A leucine on a β-strand of the target, the Lactamase_B domain-containing protein from Ascaridoidea, is the landmark of this site. The starting design, a 63-residue minibinder, meets it from two directions, with a strand and with a helix.

Target sequence: MNPSGQECYSIERISENVQCIRETDEWDCRPLMYLIVGDEKALLIDTGCGSGDLNKFIRSSGVISEKQKLIVLNTHNHPEQTGGNWSFSSAGKMGLSHNVENLCASGADKNYTKLRCEHYDWQVKAFKITRWLADEETILLGDSSELRNVVKVMHAPGHTPDSMILWFVGLAYISQKVACGKKVQRLLVGTTF

Starting binder sequence: MTYIARLDDPKDQIFVLKEFKKELEIILKRYESGKITKKQVERNIKVMIKVINIMLEDLEKNS

Backbone model:
Amino acid sequence: MNPSGQECYSIERISENVQCIRETDEWDCRPLMYLIVGDEKALLIDTGCGSGDLNKFIRSSGVISEKQKLIVLNTHNHPEQTGGNWSFSSAGKMGLSHNVENLCASGADKNYTKLRCEHYDWQVKAFKITRWLADEETILLGDSSELRNVVKVMHAPGHTPDSMILWFVGLAYISQKVACGKKVQRLLVGTTF
Amino acid sequence: MTYIARLDDPKDQIFVLKEFKKELEIILKRYESGKITKKQVERNIKVMIKVINIMLEDLEKNS
Repeated sequence: MNPSGQECYSIERISENVQCIRETDEWDCRPLMYLIVGDEKALLIDTGCGSGDLNKFIRSSGVISEKQKLIVLNTHNHPEQTGGNWSFSSAGKMGLSHNVENLCASGADKNYTKLRCEHYDWQVKAFKITRWLADEETILLGDSSELRNVVKVMHAPGHTPDSMILWFVGLAYISQKVACGKKVQRLLVGTTF
Repeated sequence: MTYIARLDDPKDQIFVLKEFKKELEIILKRYESGKITKKQVERNIKVMIKVINIMLEDLEKNS
């Protein structure tokens, strides 16, 4: 099946501040992406295979406002994580789309991150990393006094030399166990094999 | 595939530990074949330990 436009994507809220985006791609990778919504900015973790215009899908979803800038991050350089990066670039240029602040990757091994993966069934469209993340760097989505605005990045070379994990606080909006109305959760984003 | 896990939820804690076990098997194999350096292995193990400590902190608080 060759889904048109943004029909290849679906979005599901998994906490007050975290959305999960699924892609139905023609290669049956079924990649997952996560959108962490802060007060001023949102962080998109991975971009899938590139089956559609992910940026347009996210903006039309209503999950983030027009004012919120988007930070895009690839957990590592594989085509299932970087395939949609083109959607966040300005048309015909290596620059960024409107209200996209950065396209981020690990600074641990830039040469590896820039390598084209030779063993994949599709070609990832061109993009340029605009922010190389240091180990244990903080990505701020707003005022640092608010927990929902703080995302920590750790270099975690193993799956690839440029693999990262992310550690942040989620807010339980609809919890069957909520006795006090709001629950702080420690969330980890990583890569499966 | 990218995953998300709640470090204070028992099912997710088990999932993370299973993923860490698989990752340890992979990094050992890559180290033995010369595809990953000693320094990279050490960093990966340090990160896993940090995450395990976070999960243990939760478990000890609720015990």

The binder's opening strand pairs with the target strand that carries this leucine, L188. Its two helices lie against the target's A156–P161 loop and nearby residues. All structures and binding effects here are predicted from computer models, and none is measured. Each variant is compared with the template, the best design so far, and mutations always refer to the binder.

## A5L and K50H

The first variant combines A5L in the strand with K50H in the second helix, and its predicted binding is weaker than the template's. L5 keeps alanine's backbone hydrogen bond to the target's L188 and adds packing against it, while H50 rests on the target's M154 as lysine does. However, the binder's M1 and I4 lose hydrogen bonds to the target's T192 and Y34. Looser strand pairing may outweigh the added packing.

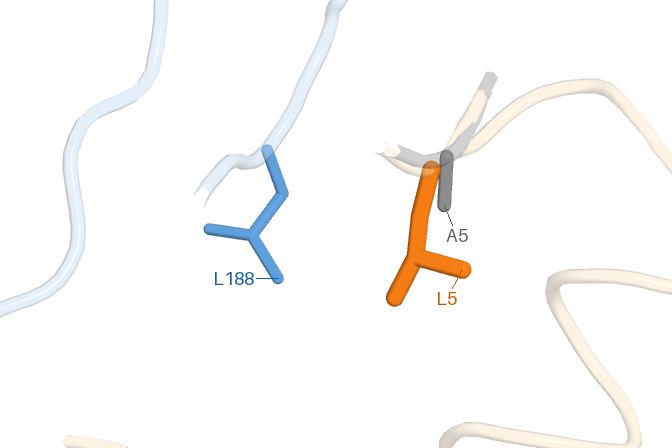
A5L beside the target's L188, with the old side chain in gray, the new one in orange and target residues in blue. The close-ups each come from a single predicted structure, whose polar contacts are dashed; the discussion ignores those that don't recur across predictions.

## T2Y and L7E

In a phrase, the prediction for T2Y with L7E is much worse. The variant finds no reliable placement, so its contacts are unknown. In the template, T2 hydrogen-bonds to the target's D46 and Y34, and L7, just past the strand, nestles against the target's R186 and L188. A bulky ring at the first position or a charge at the second could each be disruptive.

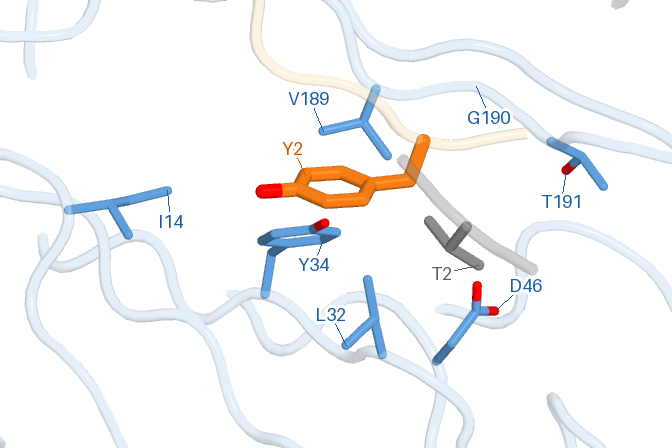
T2Y laid onto the template's pose, near the target's Y34, D46 and V189.

## R30N

R30N, in the first helix, is predicted to enhance affinity. Arginine only grazes the target's G158 and H159, whereas asparagine hydrogen-bonds to the backbone of both. A short amide seems well suited to this loop, offering polar partners without a long, flexible chain to immobilize. The binder's E19 also gains a hydrogen bond to the target's T192. This variant becomes the template.

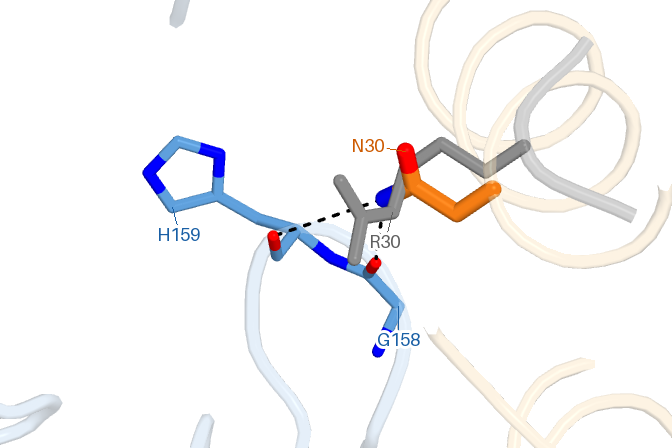
R30N beside the target's G158 and H159.

## L7V and I26F

L7V with I26F in the first helix leaves the binder far less potent in the model. V7 retains leucine's contacts with the target's R186 and L188, and F26 lies against the target's F193 as isoleucine does. The binder's T2 loses a backbone hydrogen bond to the target's Y34, but the contacts do not explain so large a drop.

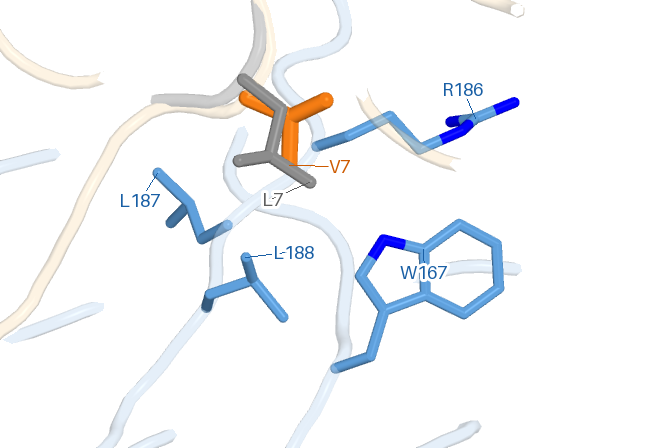
L7V among the target's W167, R186, L187 and L188.

## L7H and I26F

Pairing L7H with I26F gives much weaker predicted binding than the template. H7 keeps the old contacts and adds the target's L187, while F26 also reaches the target's G158. Touching more residues is evidently no guarantee of a better fit. I26F is common to this variant and the previous one, but either mutation in each pair could be responsible.

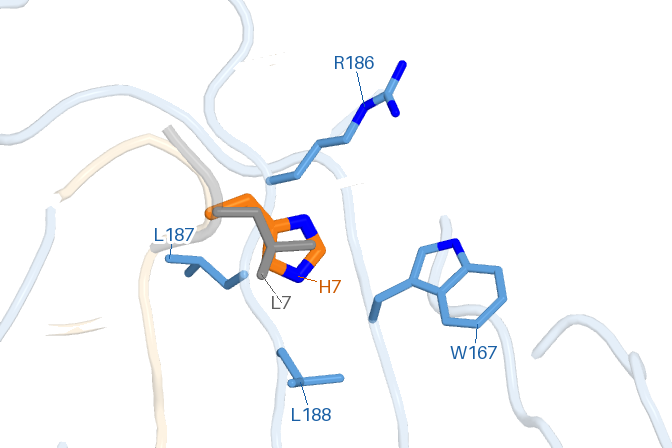
L7H among the target's W167, R186, L187 and L188.

## I27V and R43K

The computed verdict on I27V with R43K is, in a word, better. On the first helix, the smaller V27 still meets the target's G158. On the second, K43 keeps the salt bridge to the target's D135 and packs along H155 and P157, giving up arginine's links to E136 and the H155 backbone. Trimming these side chains may let the helices settle, since the binder's E23 and I36 gain packing. Both mutations enter the template, with their separate effects unknown.

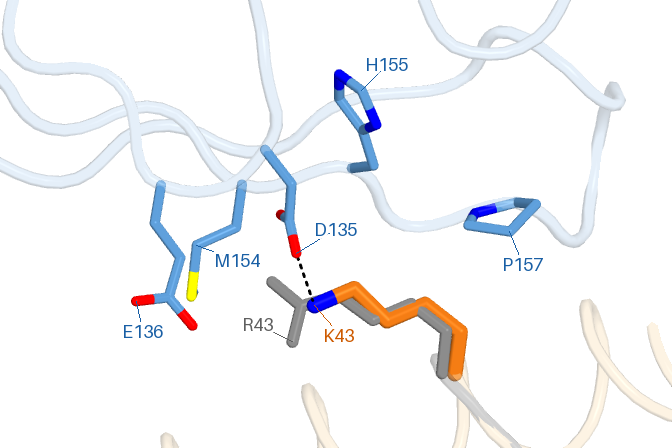
R43K near the target's D135, E136, H155 and P157.

## L7Y and V51A

L7Y with V51A in the second helix is predicted to reduce affinity sharply. Both original side chains press on the target's L188. Y7 holds no steady contact, A51 merely brushes the target's W167, and the binder's A5 loses its backbone bond to L188. Stripping the hydrophobic cover from this leucine probably undermines the strand pairing as well.

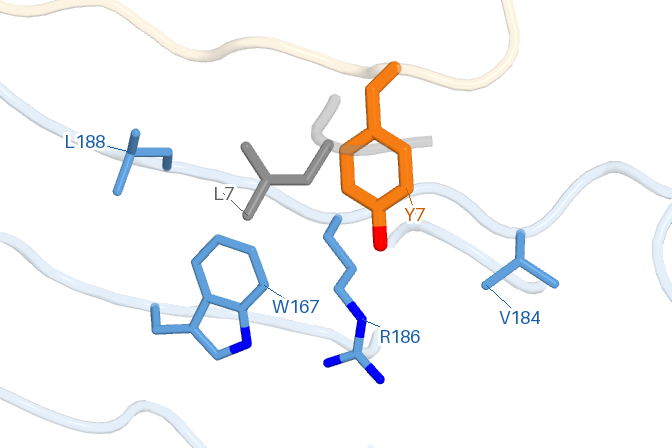
L7Y near the target's W167, V184, R186 and L188.

## Y3W

Y3W leaves the binder about equally potent by prediction. Like tyrosine, tryptophan spreads across the target's L188, G190, T191 and T192 and keeps the backbone bond to G190. Glycine has no side chain, which plausibly leaves a flat space for either ring. The template keeps Y3.

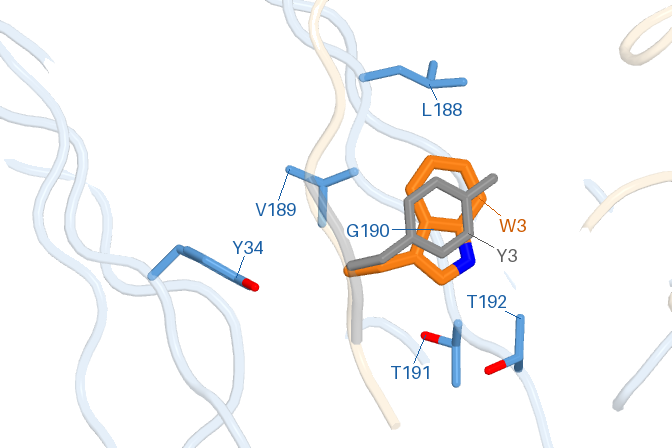
Y3W beside the target's L188, G190, T191 and T192.

## A5L and N44H

With A5L and N44H, modelled binding is weaker than the template's. H44, on the second helix, preserves asparagine's hydrogen bond to the backbone of the target's P157. L5 again packs against the target's L188, but the binder's Y3 loses its own contact there. Leucine may crowd the strand, although neither A5L variant tests it alone.

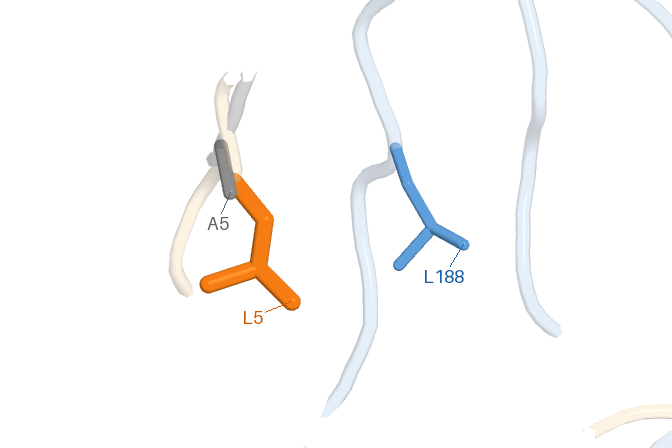
A5L next to the target's L188.

## Y3L and D8E

The forecast for Y3L with D8E is worse. The binder shifts, and L3 makes its backbone bond to the target's L188 instead of G190, abandoning the G190–T192 stretch. In the following loop, residue 8 only skims the target before and after. Together with Y3W, this suggests that an aromatic ring at position 3 helps hold the strand in register.

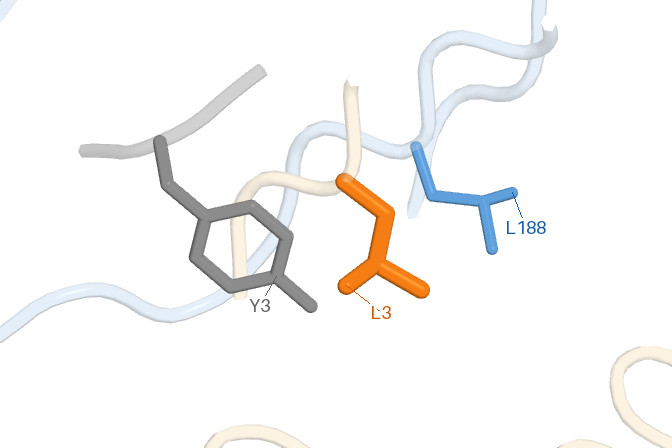
Y3L beside the target's L188, with the old binder laid onto the new pose.

## A5Q and K43E

A5Q with K43E is computed to cut affinity heavily, and the model cannot place the binder with confidence. K43E puts a negative charge where lysine pairs with the target's D135, so repulsion is a likely cause. A larger side chain at position 5 may also contribute.

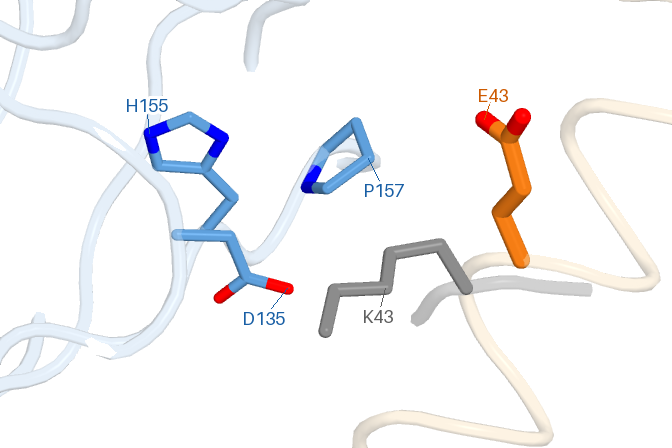
K43E near the target's D135, H155 and P157.

## E23K and K35R

E23K with K35R is expected to make the binder much less potent. On the first helix, residue 23 trades packing on the target's F193 for a glancing approach to A156–G158. Between the helices, R35 loses lysine's faint contact with the target's P161. The binder's Y3 and I4 lose packing too, so the disturbance appears to reach the strand.

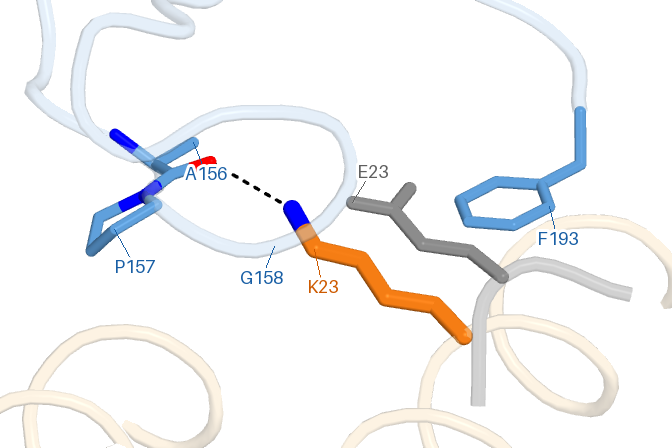
E23K near the target's A156, P157, G158 and F193.

## I36L and N44G

The variant carrying I36L and N44G has stronger predicted binding than the template. L36, between the helices, keeps contact with the target's G158 and adds P161. G44 surrenders the hydrogen bond to the target's P157 and hardly touches it. Meanwhile the binder's K22, E23 and Q40 gain hydrogen bonds to the target's F193 backbone, H159 backbone and D109, respectively. Removing a side chain may let the helices seat more favorably, though leucine could equally be responsible. Both mutations are carried forward.

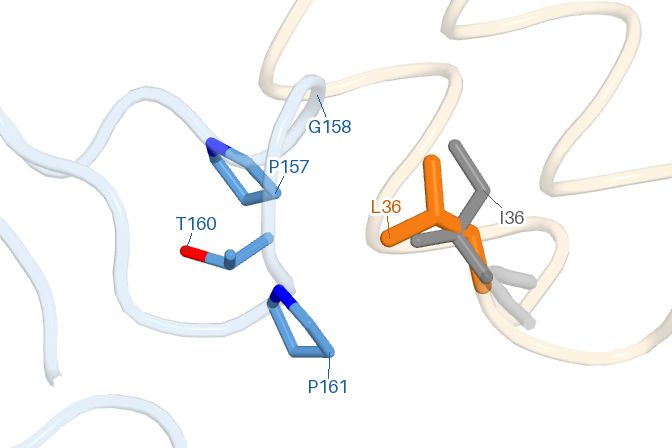
I36L beside the target's P157, G158, T160 and P161.

## K50N

K50N is best summed up as neutral in the model. The shorter asparagine nearly loses touch with the target's M154, suggesting that lysine's packing there contributes little. The template keeps K50.

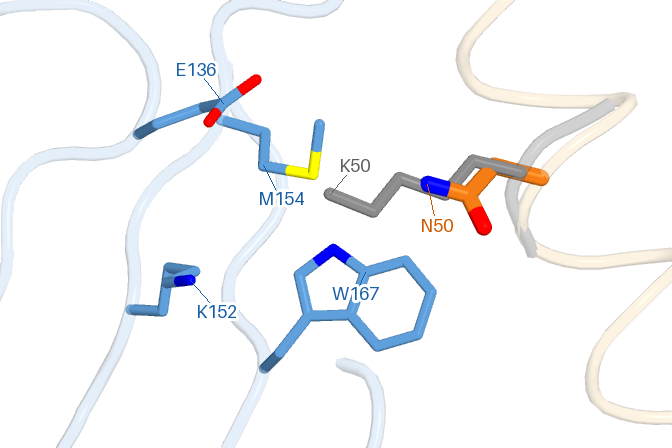
K50N near the target's E136, K152, M154 and W167.

## I54P

I54P, late in the second helix, is predicted to be affinity-neutral. Packing moves from the target's R186 to W167, and the binder's K50 gains a salt bridge to the target's E136. Proline usually strains a helix, so this tolerance says little about folding stability. It is not adopted.

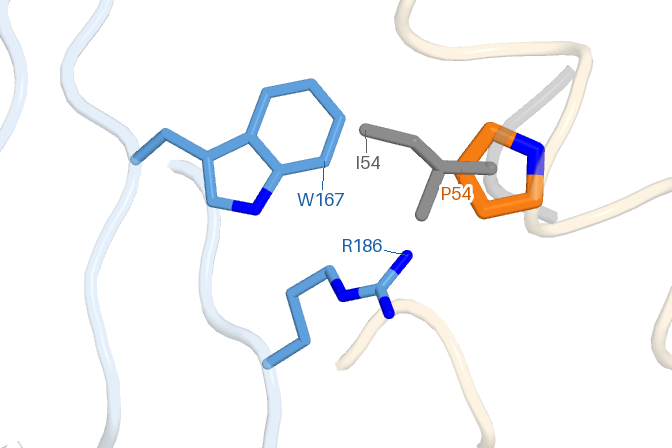
I54P beside the target's W167 and R186.

## I54V

I54V should leave potency about level, according to the model. Valine also exchanges the target's R186 for W167. Position 54 seems to accept several nonpolar side chains, and the template retains isoleucine.

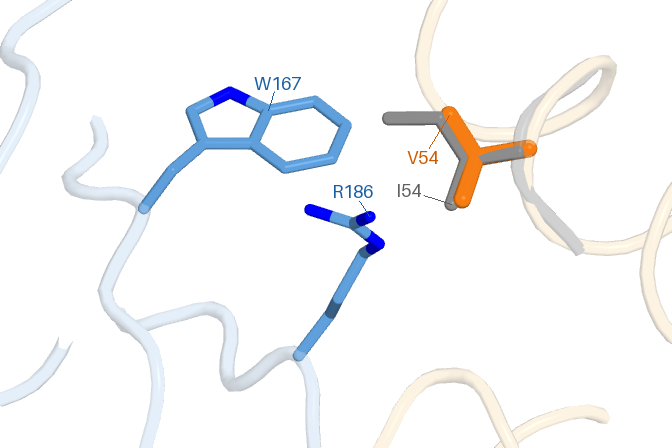
I54V beside the target's W167 and R186.

## Y3W on the current template

Y3W is assessed again, and predicted binding is on par with the template's. The ring loses the target's T192 but still covers L188, G190 and T191, with the backbone bond intact. The extra bulk brings no apparent benefit, and tyrosine stays.

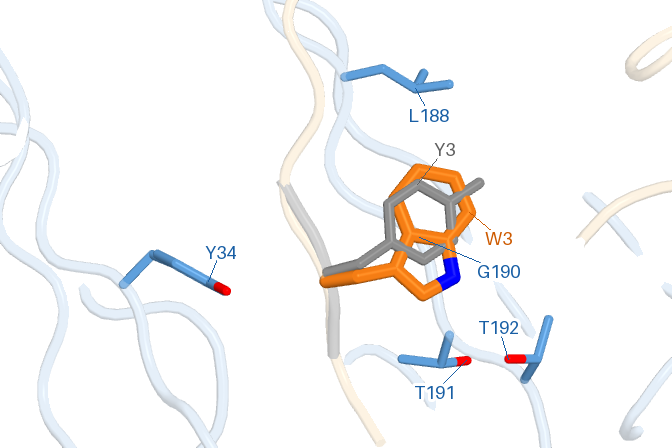
Y3W near the target's Y34, L188, G190, T191 and T192.

## F20W and G44Y

For F20W with G44Y, the computed result is worse. W20, on the first helix, packs against the target's L188, which phenylalanine scarcely reaches, and Y44 covers the target's P157 and G158. Yet the binder's V16 loses L188, and its K22 and E23 lose their hydrogen bonds to the target backbone. The larger rings may prop the helices away from those partners.

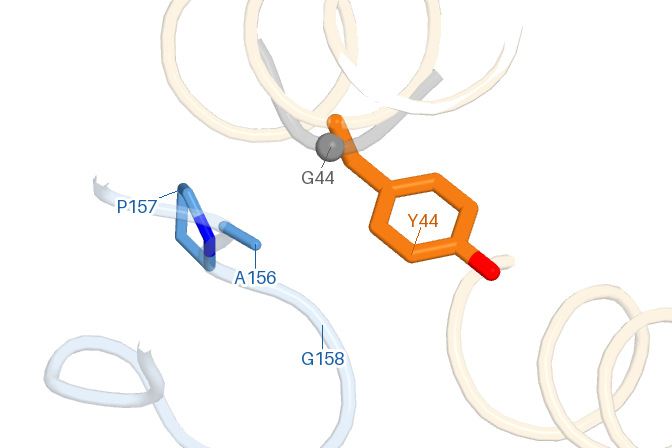
G44Y beside the target's A156, P157 and G158.

## What the predictions favor

The best design carries I27V, R30N, I36L, R43K and N44G. Its predicted binding is far better than the start's, with a confidently modelled interface.

Final binder sequence: MTYIARLDDPKDQIFVLKEFKKELEIVLKNYESGKLTKKQVEKGIKVMIKVINIMLEDLEKNS

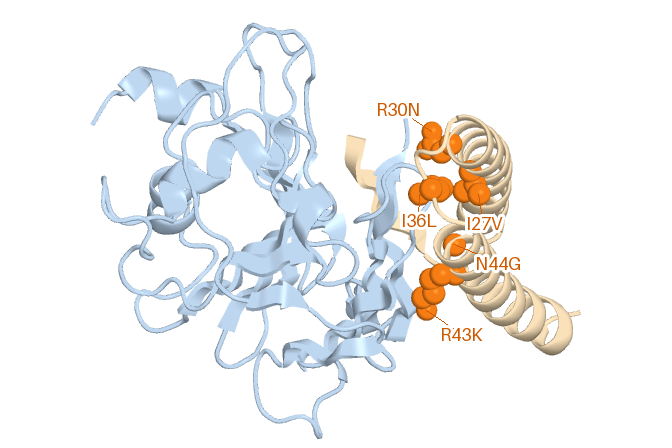
The final complex, with the target in pale blue, the binder in pale orange and side chains that differ from the start as orange spheres.

The predictions favor intact pairing between binder residues 1–7 and the target's R186–T192 strand. That means keeping a small polar T2 by the target's D46, an aromatic ring at position 3 over its G190, a compact A5, and hydrophobic L7 and V51 around its L188.

At the target's A156–P161 loop, they favor modest side chains: an amide at binder position 30 and E23 for backbone hydrogen bonds, V27 and L36 for packing, and glycine at 44. Binder position 43 appears to need a positive charge facing the target's D135, while positions 50 and 54 are more forgiving.

The changes to avoid are charge reversal at 23 or 43, replacement of L7, and added bulk at 5, 20, 26 or 44. These warnings come from paired mutations, so each remains an inference. Throughout, the models tend to favor side chains that let the neighboring strand and helices keep their hydrogen bonds over those that simply touch more of the target.